# Side-chain chemistry at a nanobody interface with an anti-sigma factor

A surface that mixes exposed hydrocarbon with charged groups poses a double problem: a binder must cover the nonpolar parts while compensating any charge it deprives of water. The site considered here, on the anti-sigma regulatory factor (a Ser/Thr protein kinase) of [Clostridium] aminophilum, is of this kind. Its helices present methionine, leucine and phenylalanine alongside basic residues, and neighbouring strands and loops add further charges and backbone groups.

Target sequence: MKELRVTSNVENIPSVKNFVLSELENLGCTERLAMQMKMAVDELFANISFYAYDSGAGPVTVQFDFEETSSAAVLTFIDEGKPYNPLEAEEPDVELEAELRPIGGLGIFLVRNLMDDMLYEYKDGRNILTLKKYTLVPS

Starting nanobody (VHH): QVQLQESGGGLVQAGGSLRLSCKASGITSRIDLITWYRQAPGKERELVALIISSGIGVTVDSVKGRFTISRDNVQNTVYLEMNNLKPEDTAVYYCNAEVKRTRRDYWGQGTQVTVSS

Here is the predicted structure of the unmutated complex.
Amino acid sequence: MKELRVTSNVENIPSVKNFVLSELENLGCTERLAMQMKMAVDELFANISFYAYDSGAGPVTVQFDFEETSSAAVLTFIDEGKPYNPLEAEEPDVELEAELRPIGGLGIFLVRNLMDDMLYEYKDGRNILTLKKYTLVPS
Amino acid sequence: QVQLQESGGGLVQAGGSLRLSCKASGITSRIDLITWYRQAPGKERELVALIISSGIGVTVDSVKGRFTISRDNVQNTVYLEMNNLKPEDTAVYYCNAEVKRTRRDYWGQGTQVTVSS
Repeated sequence: MKELRVTSNVENIPSVKNFVLSELENLGCTERLAMQMKMAVDELFANISFYAYDSGAGPVTVQFDFEETSSAAVLTFIDEGKPYNPLEAEEPDVELEAELRPIGGLGIFLVRNLMDDMLYEYKDGRNILTLKKYTLVPS
Repeated sequence: QVQLQESGGGLVQAGGSLRLSCKASGITSRIDLITWYRQAPGKERELVALIISSGIGVTVDSVKGRFTISRDNVQNTVYLEMNNLKPEDTAVYYCNAEVKRTRRDYWGQGTQVTVSS
């Protein structure tokens, strides 16, 4: 398991994407998986930046792991902000949601459909959001 | 085996329109996700739009309001309607189909879109 700690400022999104991309390259990932994970980072980090810390920035821990039993890339976002489960967001009219989103343009709904699994937990003062994507067999 | 064939690319003047098609054949399992990507010369391939098996589709912000993704269940074809085209839309456009049950994805060969000023 590898870890990156940053503040929730949106200026840190490129650093988080580079961290995730480097770990995916170490696994020999497909270009498609890398593109999908980078887009997930854009959306999920932006949500933390906008919603977790009311008047400033706070710590965000990004963890990357490879689950060997399932051959899955596992990406986890941890913040210490107020409780917010993005997976409970109402399924929006995608046209309206796209107009309201400041960064990334895909929304949480689309990230859920890009990933194979997503889990949210609030525990010990932390929002913990876990994404899982199976590494694909080339055709 | 799933096979994808893109069509509908070509040369168009700025402000013009094109409709790309991604026709799927050889389908033995539900295709969970069809995604359009594009790659301009010297640039990384980037996602443009996606549509899921339920028929809900979305586009990225850079093309919002200009591009629309849709599907025709009778023809097993996904369409990318491109309106008000700009020179920066010039790229090879690829469709990708993902079958999550088998952990496989499939690419088309690509179709060239060239937007002149």

All structures and binding effects are predictions, not measurements, and may be mistaken. Residues are numbered sequentially along each chain, not by an antibody scheme. Each variant is made from and compared with the template, meaning the best design so far, and every mutation is in the nanobody.

## 1. K100Y

The predicted outcome for K100Y, compared with the template, is a loss of binding. In CDR3, K100 donates a hydrogen bond to the backbone of target M115, despite lying near the positive charge of target K133. Tyrosine only grazes target N113 and D116. Losing the hydrogen bond apparently costs more than relieving any repulsion returns, so lysine stays.

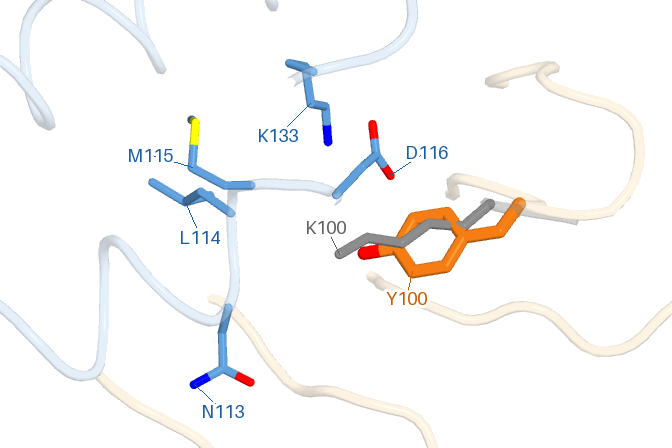
K100Y, with the old side chain in gray, the new one in orange, and target residues including N113, M115, D116 and K133 in blue. Only one of the repeated predictions is pictured each time, with dashes for its possible hydrogen bonds; the text goes by what most predictions agree on, which may be fewer bonds.

## 2. I56L

Relative to the template, I56L makes the modelled interaction neither stronger nor weaker. This CDR2 isoleucine rests against target F109. Leucine preserves that contact and also reaches target E91 and V94, but the wider footprint brings no evident benefit, and the mutation is not kept.

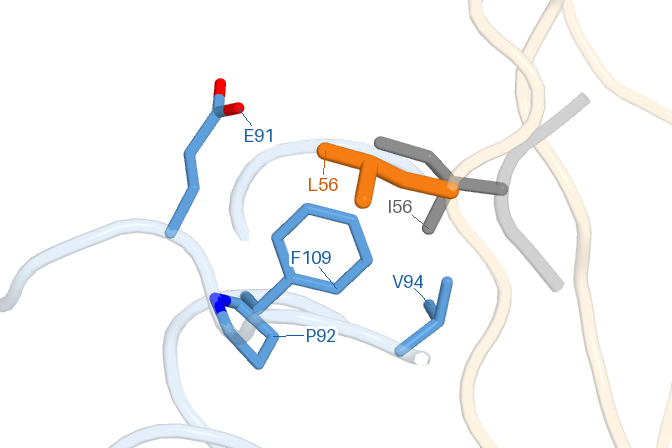
I56L beside target E91, P92, V94 and F109.

## 3. K100W

The computed effect of K100W on binding is strongly negative. Whereas lysine hydrogen-bonds to the backbone of target M115, the tryptophan variant cannot be placed reliably on the target, so its contacts are unknown. A rigid indole is plausibly a poor substitute for a flexible chain ending in an amine. The template is unchanged.

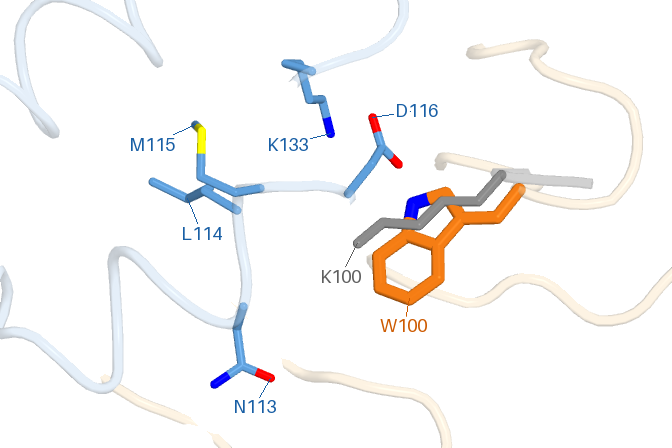
K100W with target residues N113 to D116 and K133.

## 4. T59V

For T59V, binding is expected to hold. The CDR2 threonine makes only glancing contact with target G105, and valine, which replaces its hydroxyl with a methyl group, has no persistent partner. The hydroxyl therefore seems to contribute little. The template retains threonine.

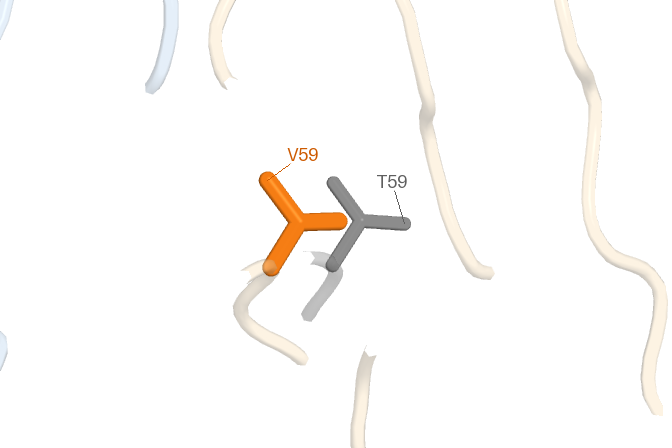
T59V, with no target residue near enough to be drawn.

## 5. Y106K

Y106K leaves predicted affinity at about the level of the template. Neither tyrosine nor lysine engages the target consistently from this CDR3 position, which probably explains why exchanging an aromatic ring for a positive charge matters so little. The mutation is set aside.

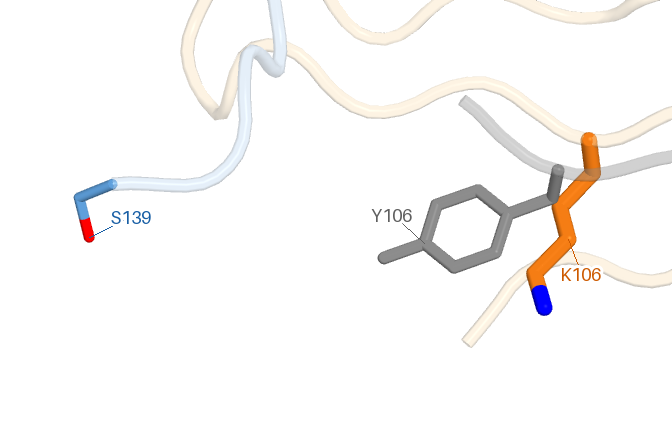
Y106K near target S139.

## 6. I56R

Against the template, the predicted binding outcome for I56R is a wash. Arginine maintains the contact that isoleucine makes with target F109 and adds a salt bridge to target E91. Elsewhere, binder E98 no longer lies close to the similarly charged target D116. The new ion pair may only repay the cost of desolvating and ordering a long side chain, and isoleucine remains.

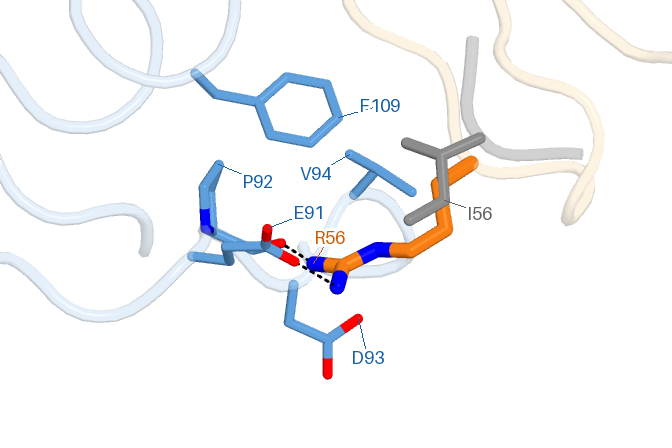
I56R with target residues E91 to V94 and F109.

## 7. T102I

T102I is predicted neither to strengthen nor to weaken the interaction. The CDR3 threonine has no lasting contact with the target, and isoleucine merely brushes target P138. Added hydrocarbon presumably achieves little when so little of it is buried. The template stands.

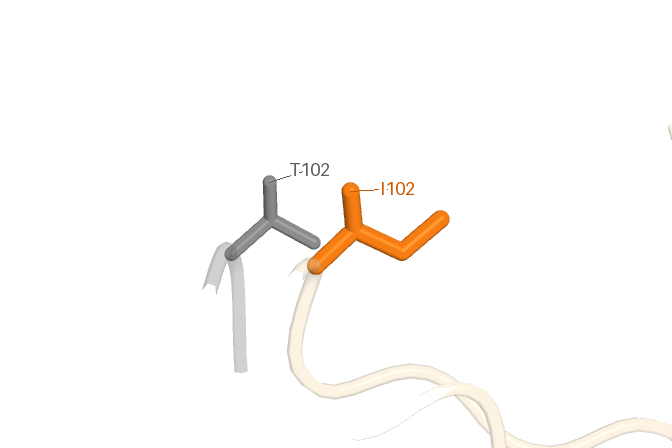
T102I, shown without target residues because none is close enough.

## 8. D105W

The modelled effect of D105W on binding is negative. In CDR3, D105 lies against target R32 and L136 and forms a salt bridge with that arginine. Tryptophan touches target R32 and V137 but cannot supply the ion pair, and binder E98 also loses its hydrogen bond to target Q36. Aromatic bulk appears not to compensate for these polar interactions, and the variant is discarded.

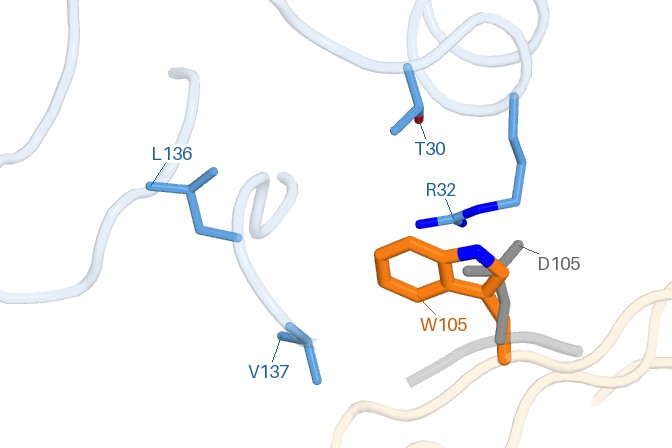
D105W among target T30, R32, L136 and V137.

## 9. S53A

With S53A, binding is expected to stay about the same. Neither serine nor alanine at this CDR2 position has a stable partner on the target. The close approach of binder E98 to target D116 disappears, as in variant 6, again without apparent benefit. Serine is retained.

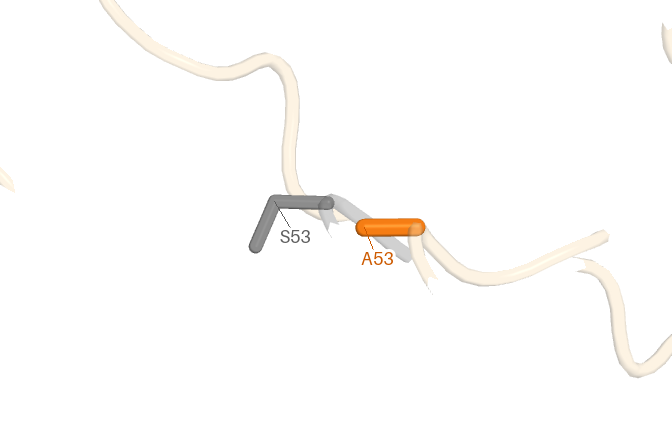
S53A, with no target residue within drawing distance.

## 10. K100L

With the template as the baseline, K100L lowers predicted affinity. Leucine gives up the hydrogen bond to the backbone of target M115 and instead leans on target Y134. Since an aliphatic replacement falls short as the aromatic ones do, the likely common cause is the missing amino group, more than ring size alone. Lysine stays.

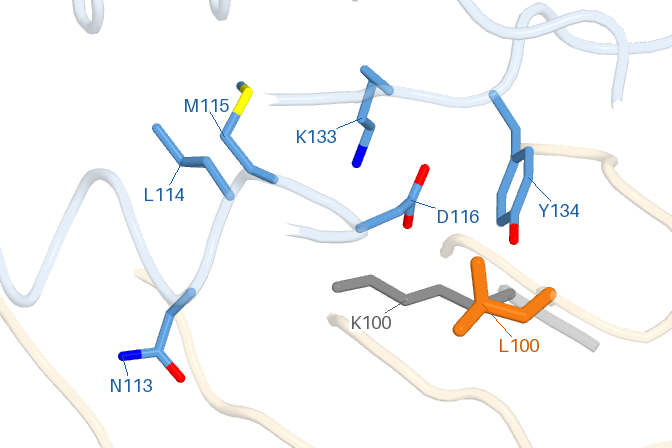
K100L with target residues including M115, D116, K133 and Y134.

## 11. E98H

The predicted outcome for E98H is a large loss of binding relative to the template. This CDR3 glutamate forms salt bridges with target R32 and K133 and a hydrogen bond with target Q36, although the target's acidic D116 is nearby. The histidine variant yields no dependable bound arrangement. A mostly neutral imidazole probably cannot satisfy this basic cluster as a carboxylate does, and glutamate is kept.

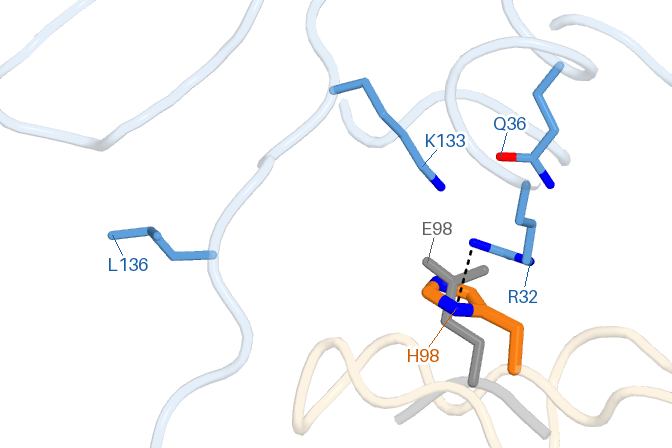
E98H among target R32, Q36, K133 and L136.

## 12. D105E

Relative to the template, D105E makes the computed interaction stronger. Glutamate preserves aspartate's salt bridge to target R32 and its packing against target R32 and L136. It additionally contacts and hydrogen-bonds to target T30, while its backbone hydrogen-bonds to the backbone of target V137 and S139. Binder E98 gains contact with target L136 and is no longer close to target D116.

The extra methylene may let the carboxylate reach its partners while the CDR3 main chain aligns with the target's C-terminal segment. D105E is carried forward into the new template.

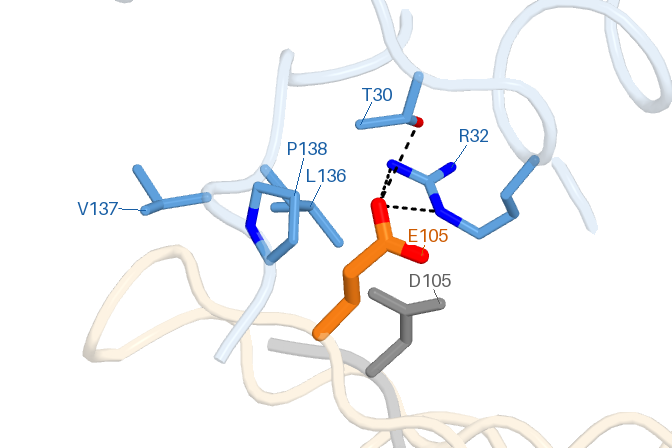
D105E with target T30, R32 and L136 to P138.

## 13. K100Y on the D105E template

The predicted effect of K100Y in this background is strongly negative. Binder K100 now forms a salt bridge with target D116, and with tyrosine in its place no trustworthy complex emerges. The penalty exceeds that in variant 1, perhaps because the mutation now removes a direct ion pair. The template keeps lysine.

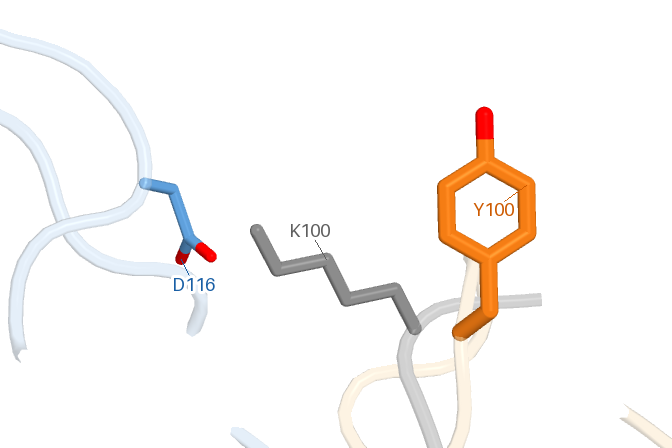
K100Y superimposed on the earlier design's pose, beside target D116.

## 14. L33R

For L33R, binding is expected to fall sharply. The CDR1 leucine only skims target Q36, N113 and K133. Arginine hydrogen-bonds to the backbone of target N113 and contacts target L114, and binder W107 gains contact with target R32. However, the new positive charge lies near target K133. Repulsion, or a poorer fit than leucine offers, could outweigh the additions, and the mutation is rejected.

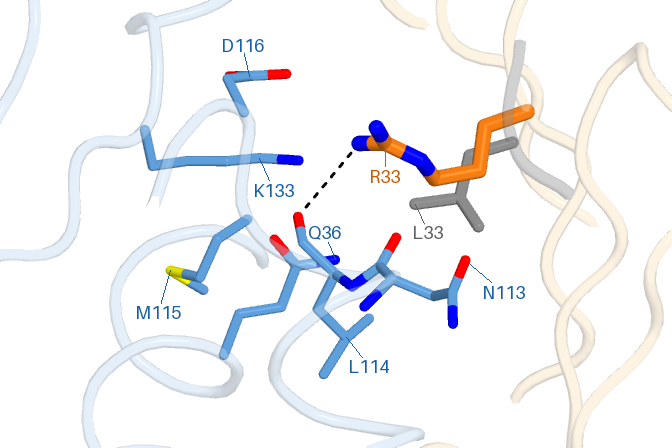
L33R with target residues including Q36, N113, L114 and K133.

## 15. E105M

E105M lowers modelled affinity from the template's baseline. Methionine keeps the main-chain hydrogen bonds to target V137 and S139 and lies against target R32, L136 and P138, but forfeits the salt bridge to R32 and the hydrogen bond to target T30. Among other rearrangements, binder E44 loses its salt bridge to target K38 and approaches the acidic target E31.

Together with D105W, this suggests that position 105 needs its carboxylate, although the more distant changes may contribute. Glutamate stays.

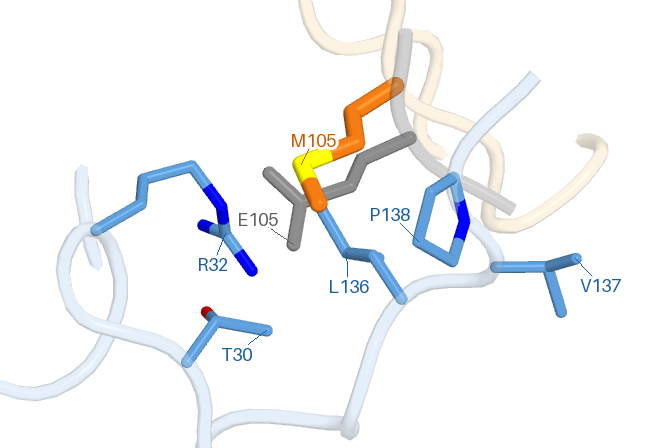
E105M beside target T30, R32 and L136 to P138.

## 16. I52T

Compared with the template, the predicted binding outcome for I52T is a gain. Both isoleucine and threonine at this CDR2 position sit against target N113, so the local contacts do not explain the result. Elsewhere, binder L33 now meets target L114, and binder K100 settles against target D116 and Y134. A smaller, more polar side chain may allow the neighbouring loops to seat more closely. I52T joins D105E in the template.

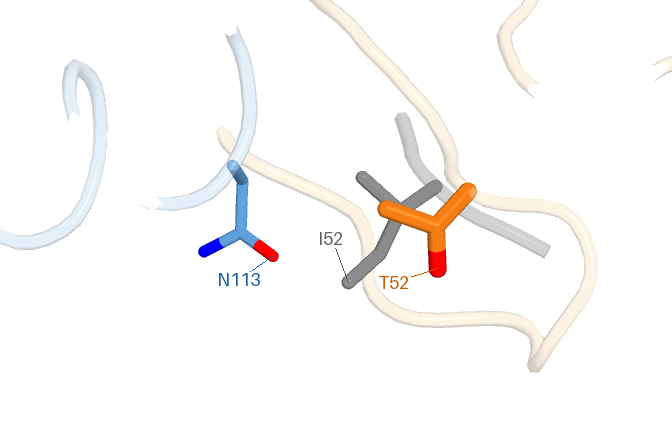
I52T next to target N113.

## 17. L33V

Relative to the template, L33V makes the predicted interaction much weaker. Leucine rests on target L114, whereas the shorter valine makes no sustained contact. Binder L47 also separates from target L110 and L114, and binder N96 from target R32. Read alongside L33R, this suggests that the position needs both the reach and the nonpolar character of leucine, which is retained.

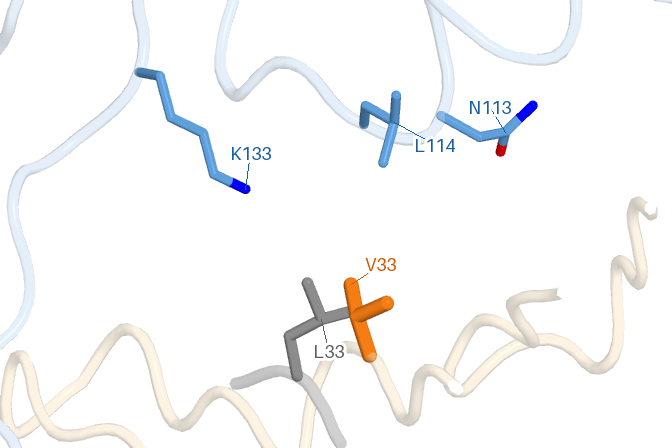
L33V with target N113, L114 and K133.

## The resulting design and what the target favors

The best design overall is I52T/D105E. Its predicted binding is far better than that of the starting nanobody, and its interface is modelled with confidence.

Final sequence: QVQLQESGGGLVQAGGSLRLSCKASGITSRIDLITWYRQAPGKERELVALITSSGIGVTVDSVKGRFTISRDNVQNTVYLEMNNLKPEDTAVYYCNAEVKRTRREYWGQGTQVTVSS

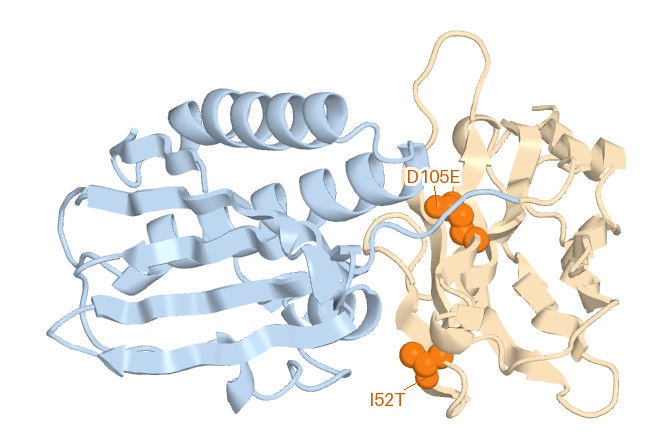
The whole final complex, with the target in pale blue, the binder in pale orange and the side chains changed by I52T/D105E as orange spheres.

The predictions favor a CDR3 whose charges complement the target's. Binder position 98 is best served by glutamate, facing target R32, Q36 and K133. Position 100 prefers lysine, paired with target D116, to every uncharged replacement tried. Position 105 favors an acid, with glutamate surpassing aspartate as it engages target T30, R32 and the C-terminal backbone. Binder R103 also bonds to that backbone, although it is untested.

On the nonpolar surface, the predictions favor leucine at binder position 33, against target L114, and threonine over isoleucine at position 52, beside target N113. Binder L47, L50, I56 and V58 together cover target M39, F109, L110 and L114, while the binder's framework residues Y37, R45 and W107 cover target M35. Of these covering residues only I56 is varied, and both replacements keep its contact with target F109, so the importance of the others is inferred from structure alone.

The substitutions tried at binder positions 53, 56, 59, 102 and 106 offer no predicted advantage, even where they add contacts. The changes that the predictions advise against are removing the charge at 98, 100 or 105, shortening the leucine at 33, and placing a positive charge at 33 beside target K133.